The target is a DsrE/DsrF/TusD sulfur relay family protein from Undibacterium umbellatum.

Target sequence: MNALFILNAAPYGSELTYNGLRLAAALAKRQHNHVRVYLMGDAVNTANAHQKQLANHANLLPLLQELMGDVSGQVAACGSCMDVRGLQAEDMLGGIHRGTLEELADWSEWADKFMVF

Starting minibinder sequence: MSDDEEDREILAAALEDRDLRRLMRILAMDPNLSDEEAAKQFRRFYRIWKRKKERKKKKKEKKS

Folding the sequences together gives this model.
């Protein structure tokens, strides 16, 4: 199954992006599944490589890293969403590329199902 | 199909499908898109969604 996860919610203060990443990671581990993740809005902050890991606080960066190890992963971050938040490519976790609405449309065509968080 | 007819179909689809509705809301709230640009994207993603629904319908008909 080709699955697209479109994540929009902020990575902290809401469980939506966390739940989307957990489901994506779980699906990516099953045979014959191909998973792609497209980060939009405040969810682009999930891929900031400069996030500080604090004791007893959730940090979604390790979960995103685990996902990318499993899928040889196709993870993109909306370029305009990065720009308005002051995020450059150098700030992002390695292997994540700057995406466009054209790429989102292409990935939506590729997917058997897309899910929005 | 006229734009008015397609817009009514889009509204009906958004009532039926939670993920399509959520994507349209994301596009509508995007400060970098004008209302006209957002409407173009609504129609674009609606057409993608509709093709997938038709593909699923064909698979069900083959199984029945």
């Amino acid at each position: 199954m080709n699955a697209l996860f479109i994540l929009n919610a902020a990575p902290y203060g809401s469980e939506l992006t966390y739940n989307g990443l957990r489901l994506a990671a779980a699906l990516a581990k099953r045979q014959h599944n191909h998973v792609r993740v497209y980060l939009m809005g405040d969810a682009v902050n999930t891929a900031n490589a400069h996030q500080k890991q604090l004791a007893n606080h959730a940090n979604l960066l390790p979960l995103l890293q685990e996902l990318m190890g499993d899928v040889s992963g196709q993870v993109a971050a909306c370029g305009s969403c990065m720009d308005v938040r002051g995020l450059q490519a150098e700030d992002m976790l390695g292997g994540i590329h700057r995406g466009t609405l054209e790429e989102l449309a292409d990935w939506s065509e590729w997917a058997d199902k897309f899910m929005v968080f | 199909m006229s734009d008015d007819e397609e817009d009514r179909e889009i509204l009906a689809a958004a009532l039926e499908d939670r993920d399509l509705r959520r994507l349209m809301r994301i596009l509508a709230m995007d400060p970098n898109l004008s209302d006209e640009e957002a409407a173009k994207q609504f129609r674009r993603f609606y057409r993608i969604w509709k093709r997938k629904k038709e593909r699923k319908k064909k698979k069900k008909e083959k199984k029945s």

All structures and outcomes here are computed predictions, not measurements, and real binding may differ.

## Mutant 1

Following L27Q+Q41R+F45Y+K52E, the binder is predicted to bind far more weakly than the starting design, which remains the running best. Before the edits, binder Q41 in helix 3 rests on target L101, which binder L27 in helix 2 only grazes. Binder F45 lies against target L104, A105 and S108, while binder K52 hydrogen-bonds to the target backbone at S108, E109 and A111.

The mutant cannot be placed reliably, so its contacts are unknown. Glutamate cannot donate lysine's hydrogen bonds, and added polarity may suit the target's leucines poorly, but no edit can be singled out.

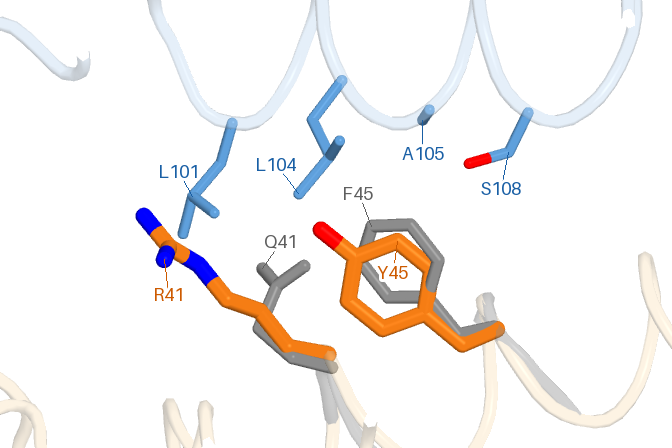
F45Y and Q41R are laid onto the earlier pose beside target L101, L104, A105 and S108, with old side chains gray, new ones orange and target residues blue. These views use one predicted model apiece and draw its polar contacts as dashes; some don't hold up in repeat predictions, and the text doesn't count them.

## Mutant 2

D19E+L20F+R22I+R51P renders the binder less potent in the prediction and is dropped. In the running best, binder D19 and R22 in helix 2 hydrogen-bond to the backbone of target V116, a strand residue. Binder L20 brushes target F114, and binder R51 forms a salt bridge with target E109. No dependable arrangement emerges for the mutant. Proline may distort helix 3, and the longer glutamate may misalign the bond to the strand.

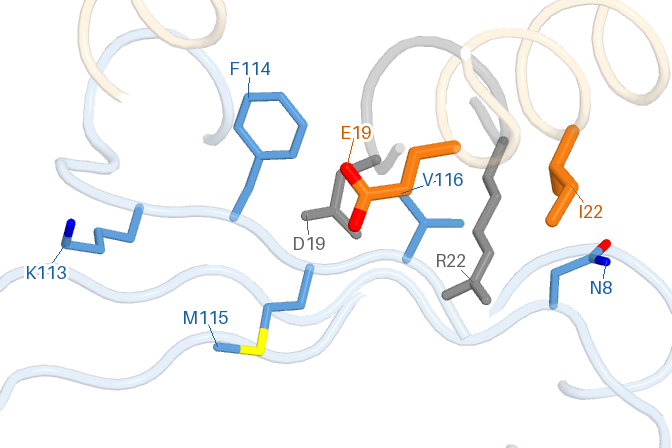
D19E and R22I are shown with target N8 and K113 through V116.

## Mutant 3

Judged against the running best, the L33V+Q41I mutant's modelled hold on the target is looser, so neither edit is kept. Binder positions 33, in a loop, and 41, in helix 3, touch target L101 both before and after. Elsewhere, binder R44 gains a salt bridge to target D106 and binder F45 reaches target I6 and F114, while binder L23 loses target F114. These contacts do not readily explain the decline.

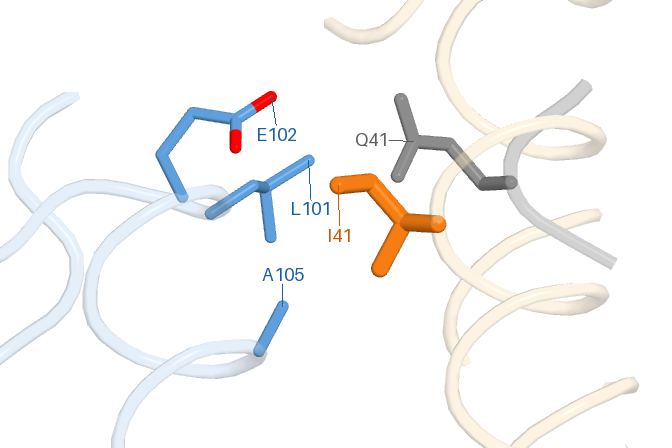
Q41I is shown with target L101, E102 and A105.

## Mutant 4

I48V is a large predicted regression from the running best and is discarded. Binder I48, in helix 3, fits against A105, S108 and E109 on a target helix. With valine there, the binder's position becomes uncertain. Valine is also hydrophobic and branched but is one carbon smaller, which suggests that this site depends on isoleucine's exact reach.

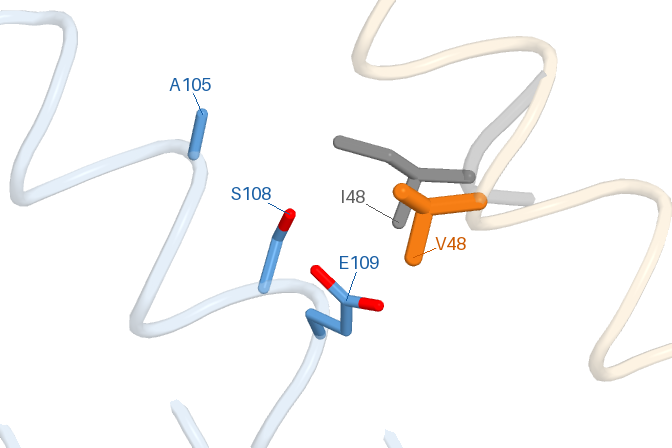
I48V is shown with target A105, S108 and E109.

## Mutant 5

The R22A+R44H+I48N+K52E change seems to hurt predicted binding badly, and the running best stands. Binder R44 ordinarily pairs with target E102 and leans on target A105. The other edits replace the binder's hydrogen-bond donors R22 and K52 and its sensitive I48. The mutant has no trustworthy docked structure. Given the valine result, a small polar asparagine at 48 could be enough to explain the loss, though the other edits may contribute.

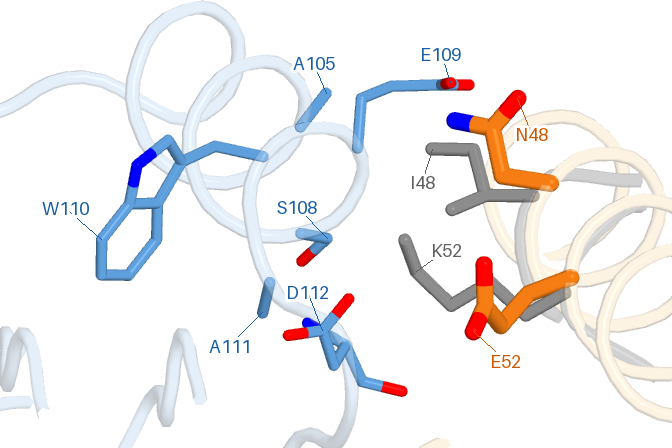
K52E and I48N are laid onto the earlier pose near target A105 and S108 through D112.

## Mutant 6

When the binder is modified through R22E, its computed affinity holds about steady, and the edit is not adopted. Binder E22 still touches target V116 but loses arginine's hydrogen bond to that residue's backbone. Binder R18 now bonds to V116 instead. A neighbor taking over may be why even a charge reversal is tolerated.

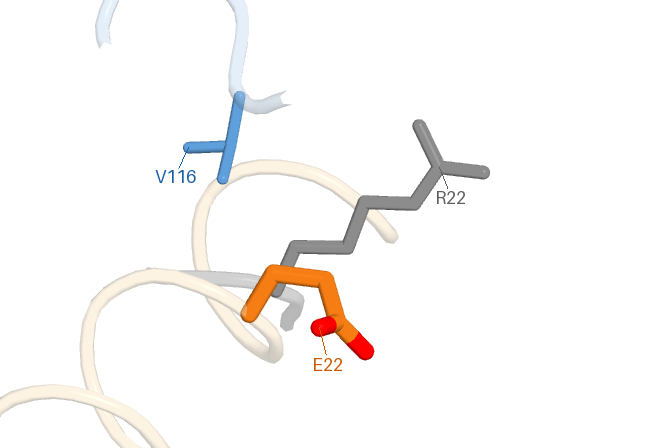
R22E is shown with target V116.

## Mutant 7

Following D19L+N32D, the binder is expected to bind more weakly, and both edits are set aside. Binder D19 sits against target F114 and M115 while bonding to the V116 backbone, whereas binder N32, in the loop, only skims target S80 and V84. The mutant's placement is unresolved. Leucine's side chain cannot form hydrogen bonds, a plausible cost beside a strand backbone, although the new charge at 32 may also matter.

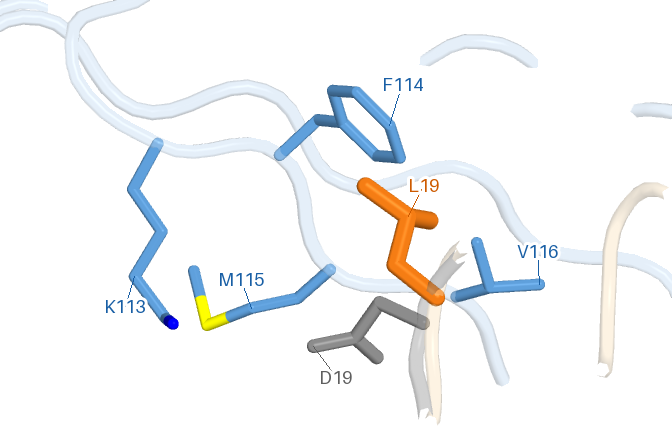
D19L is laid onto the earlier pose beside target K113 through V116.

## Mutant 8

D19S+L20F+I26A+N32G leaves the binder's predicted potency about the same, so the running best is unchanged. Binder S19 preserves the backbone hydrogen bond to target V116, and binder A26 still meets target N8 and M40, as isoleucine does. Binder F20 finds no lasting contact, and binder G32 just grazes target S80.

The loop also engages: binder D30 hydrogen-bonds to target S80, and binder P31 settles on target S80 and C81. These gains may offset any cost of the smaller side chains.

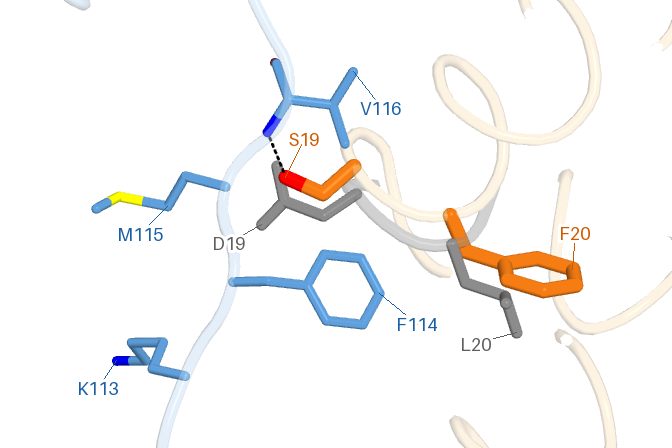
D19S and L20F are shown with target K113 through V116.

## Mutant 9

Judged against the running best, the D30V mutant's predicted hold is firmer, and it becomes the new running best. Binder D30, in the loop, has no stable partner on the target, whereas V30 rests on target L101. Next to it, binder P31 now lies against target S80, C81 and V84. Trading a carboxylate for a compact hydrophobic group probably helps cover the leucine and lets the loop sit closer.

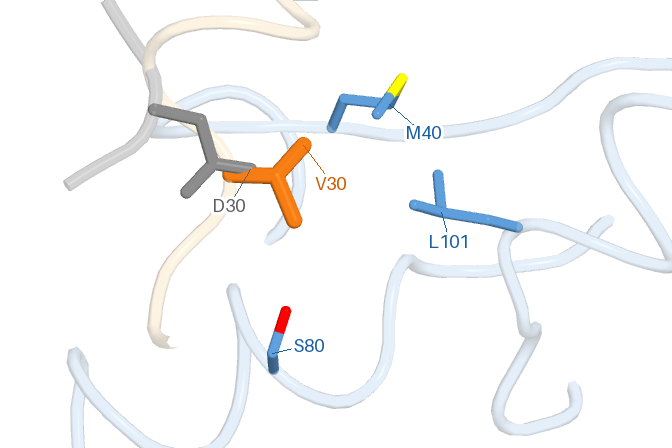
D30V is shown with target M40, S80 and L101.

## Mutant 10

N32G+K52M is a predicted improvement on the running best, and both edits are carried forward with D30V. Binder position 32 makes no sustained target contact before or after. Binder M52 gives up lysine's backbone hydrogen bonds and lies along target A111, D112, K113 and F114, while binder R55 takes over the bond to A111. The backbone of binder P31 gains a hydrogen bond to target S80, and binder D19 renews its contact with target F114.

Methionine's flexible, nonpolar chain appears to suit the approach to the target strand. Glycine may also relax the loop, so the credit cannot be divided.

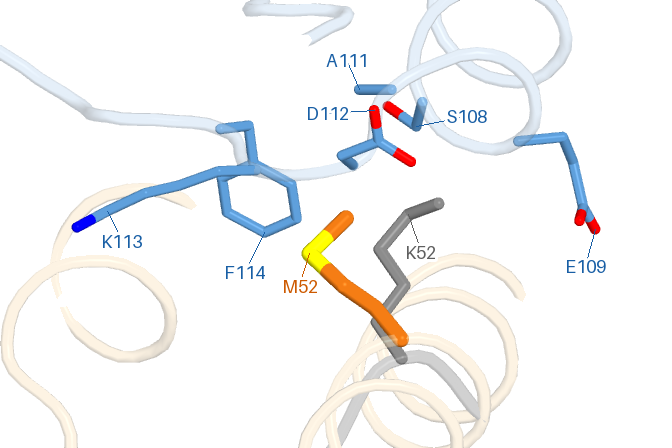
K52M is shown with target S108, E109 and A111 through F114.

## Mutant 11

The I26M+I48Y+R51Y+M52L change appears to do great harm to modelled binding and is rejected. It alters the binder side chain facing target N8 and M40, removes the salt bridge to target E109, and reshapes binder positions 48 and 52. No reliable complex is obtained. Tyrosine may be too bulky at 48, and leucine may lack methionine's reach at 52, but neither is tested alone.

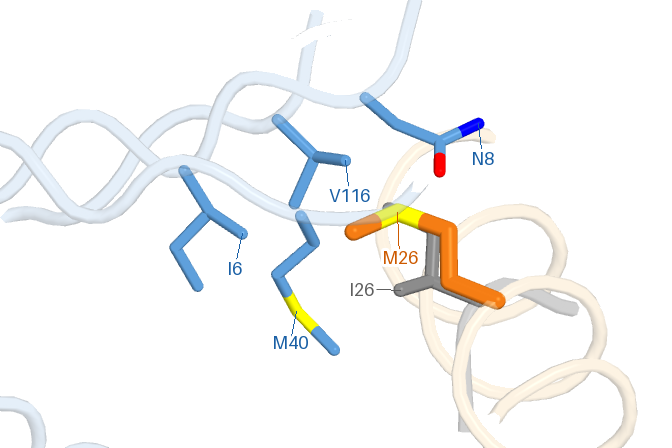
I26M is shown with target I6, N8, M40 and V116.

## Mutant 12

With L23G+L33F+R44K+F45Y, the binder's computed affinity falls sharply, and the running best stays. Beforehand, binder L23 meets target F114, binder L33 meets target L101, and binder R44 and F45 lie along the target helix from E102 to S108. Where the mutant would sit is unclear. Glycine removes a hydrophobic side chain and may destabilize helix 2, while the larger groups at 33 and 45 may crowd the interface.

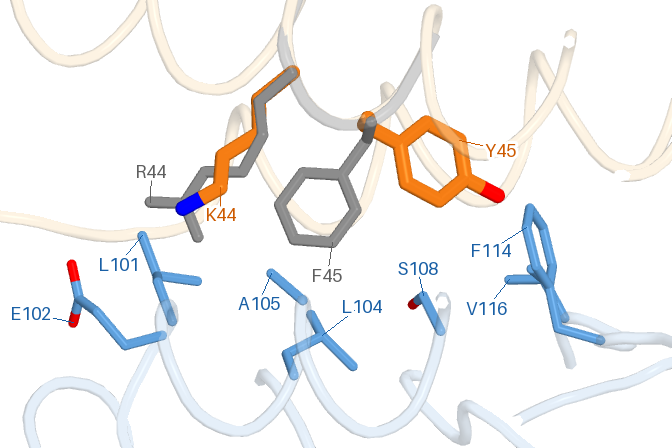
F45Y and R44K are laid onto the earlier pose near target E102, L104, A105, S108 and F114.

## Mutant 13

Following D19N+R22K+M29R+K56E, the binder is predicted to bind more strongly, and this mutant becomes the running best. Binder N19 keeps aspartate's hydrogen bond to the backbone of target V116 and adds one to that of F114. An amide can both donate and accept hydrogen bonds, which suits a strand's NH and carbonyl groups.

Binder K22 still touches target V116 but no longer bonds to it, and binder position 29 has no steady partner either way. K56E removes a positive charge from near target K113. Better backbone pairing and reduced repulsion are both plausible contributors.

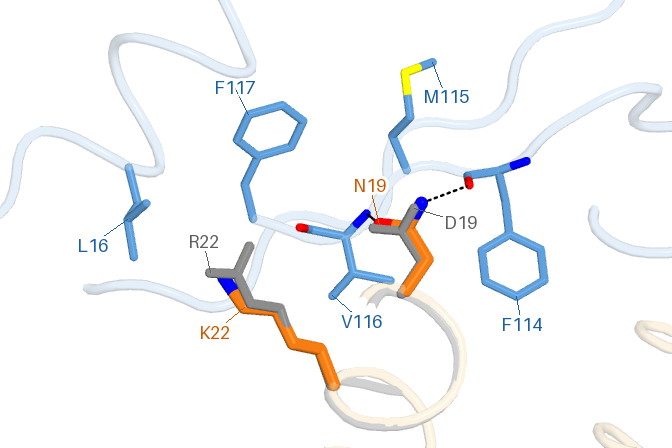
D19N and R22K are shown with target L16 and F114 through F117.

## Mutant 14

R51K renders the binder neither clearly more nor less potent in the prediction, so arginine is retained. Binder R51 forms a salt bridge with target E109, whereas K51 has no persistent target contact. The bridge apparently adds little, as is common when water competes for charged groups.

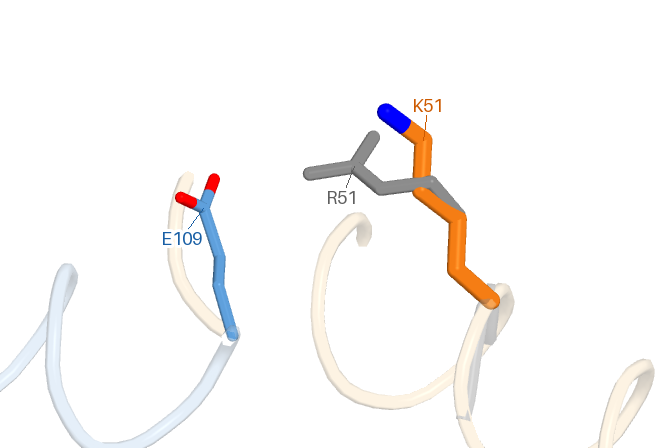
R51K is shown with target E109.

## Mutant 15

Compared with the running best, the L27I+Q41F mutant has a far looser predicted hold and is not kept. Binder F41 extends glutamine's contact with target L101 to L104 and A105, and binder I27 lightly touches target M40 and L104 as well as L101.

Around them, binder V30 loses target L101, binder F45 trades target L104 for F114, and binder L23 trades target F114 for I6. Binder R44 gains a salt bridge to target D106. The new ring may displace well-seated neighbors, so broader contact at one position need not improve the whole interface.

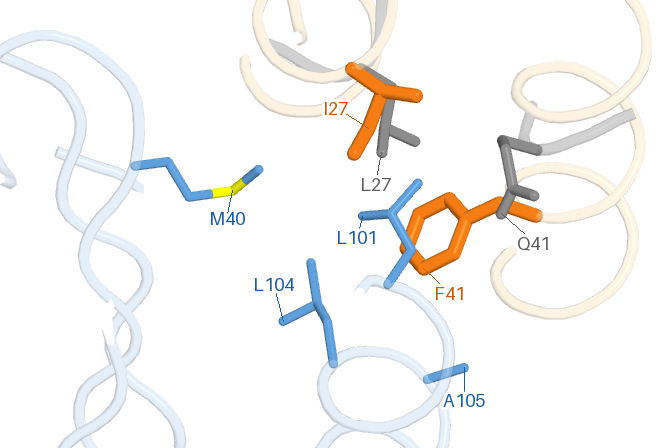
Q41F and L27I are shown with target M40, L101, L104 and A105.

## Mutant 16

L20F+L23I+L33F+Q41P marks a steep computed regression from the running best and is dropped. Binder L20 and L23 originally face target F114, and binder L33 and Q41 rest on target L101. The prediction settles on no clear binding mode for the mutant. Proline may disrupt helix 3, though the reshaped hydrophobic side chains could also fit poorly.

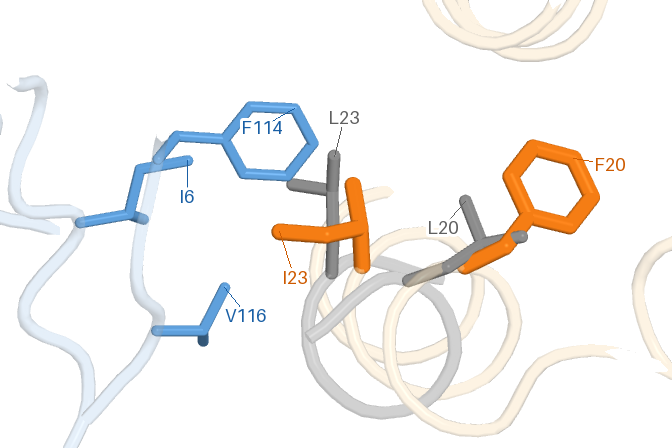
L23I and L20F are shown with target I6, F114 and V116.

## Mutant 17

The R44Y+I48L change seems to hurt predicted binding greatly and is not carried forward. Binder Y44 stays on target A105 but exchanges the salt bridge with target E102 for contact and a hydrogen bond with E109. Binder L48 keeps target S108 and E109 but misses A105. Binder R51 also loses its bridge to target E109, and binder M52 loses target A111. The result fits a need for isoleucine's shape at 48, although the lost charge at 44 may share responsibility.

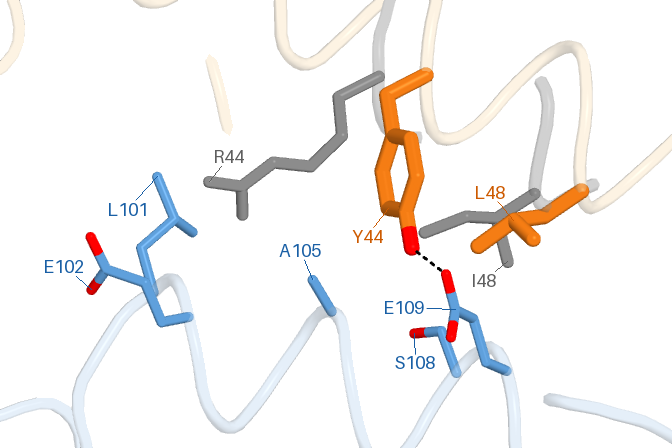
I48L and R44Y are shown with target E102, A105, S108 and E109.

## What the predictions favor

The best design overall is mutant 13, which carries D19N+R22K+M29R+D30V+N32G+K52M+K56E relative to the start. It is predicted to bind far better than the starting design, with a confidently modelled interface.

Final sequence: MSDDEEDREILAAALEDRNLRKLMRILARVPGLSDEEAAKQFRRFYRIWKRMKEREKKKKEKKS

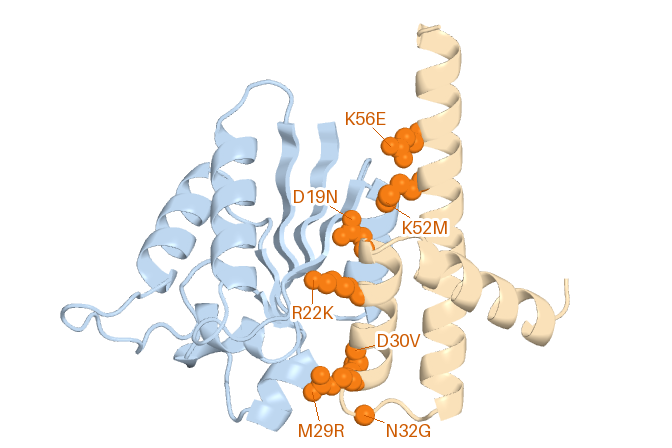
The final complex is shown with the target pale blue, the binder pale orange and the side chains that differ from the start as orange spheres.

Against the target helix from L101 to E109, the predictions favor closely fitted hydrophobic side chains. The clearest evidence, from single edits, is for isoleucine at binder position 48 and valine at 30. Binder L33, Q41, F45 and the positively charged R44 complete this surface, while binder P31 covers target S80, C81 and V84.

Along the target strand, the predictions favor a short hydrogen-bonding side chain at binder position 19, with asparagine in the best design. Binder L23, W49 and M52 provide nonpolar contact around target F114, binder I26 meets target N8 and M40, and binder R55 bonds to the backbone of target A111. Support for N19 and M52 comes from combined edits, as does the case for keeping positive charge away from target K113.

Binder positions 22 and 51 tolerate some change. The predictions disfavor reshaping binder I48 and, less certainly because other edits accompany them, replacing Q41 or F45, putting a negative charge at 52, or introducing proline or glycine into the contacting helices.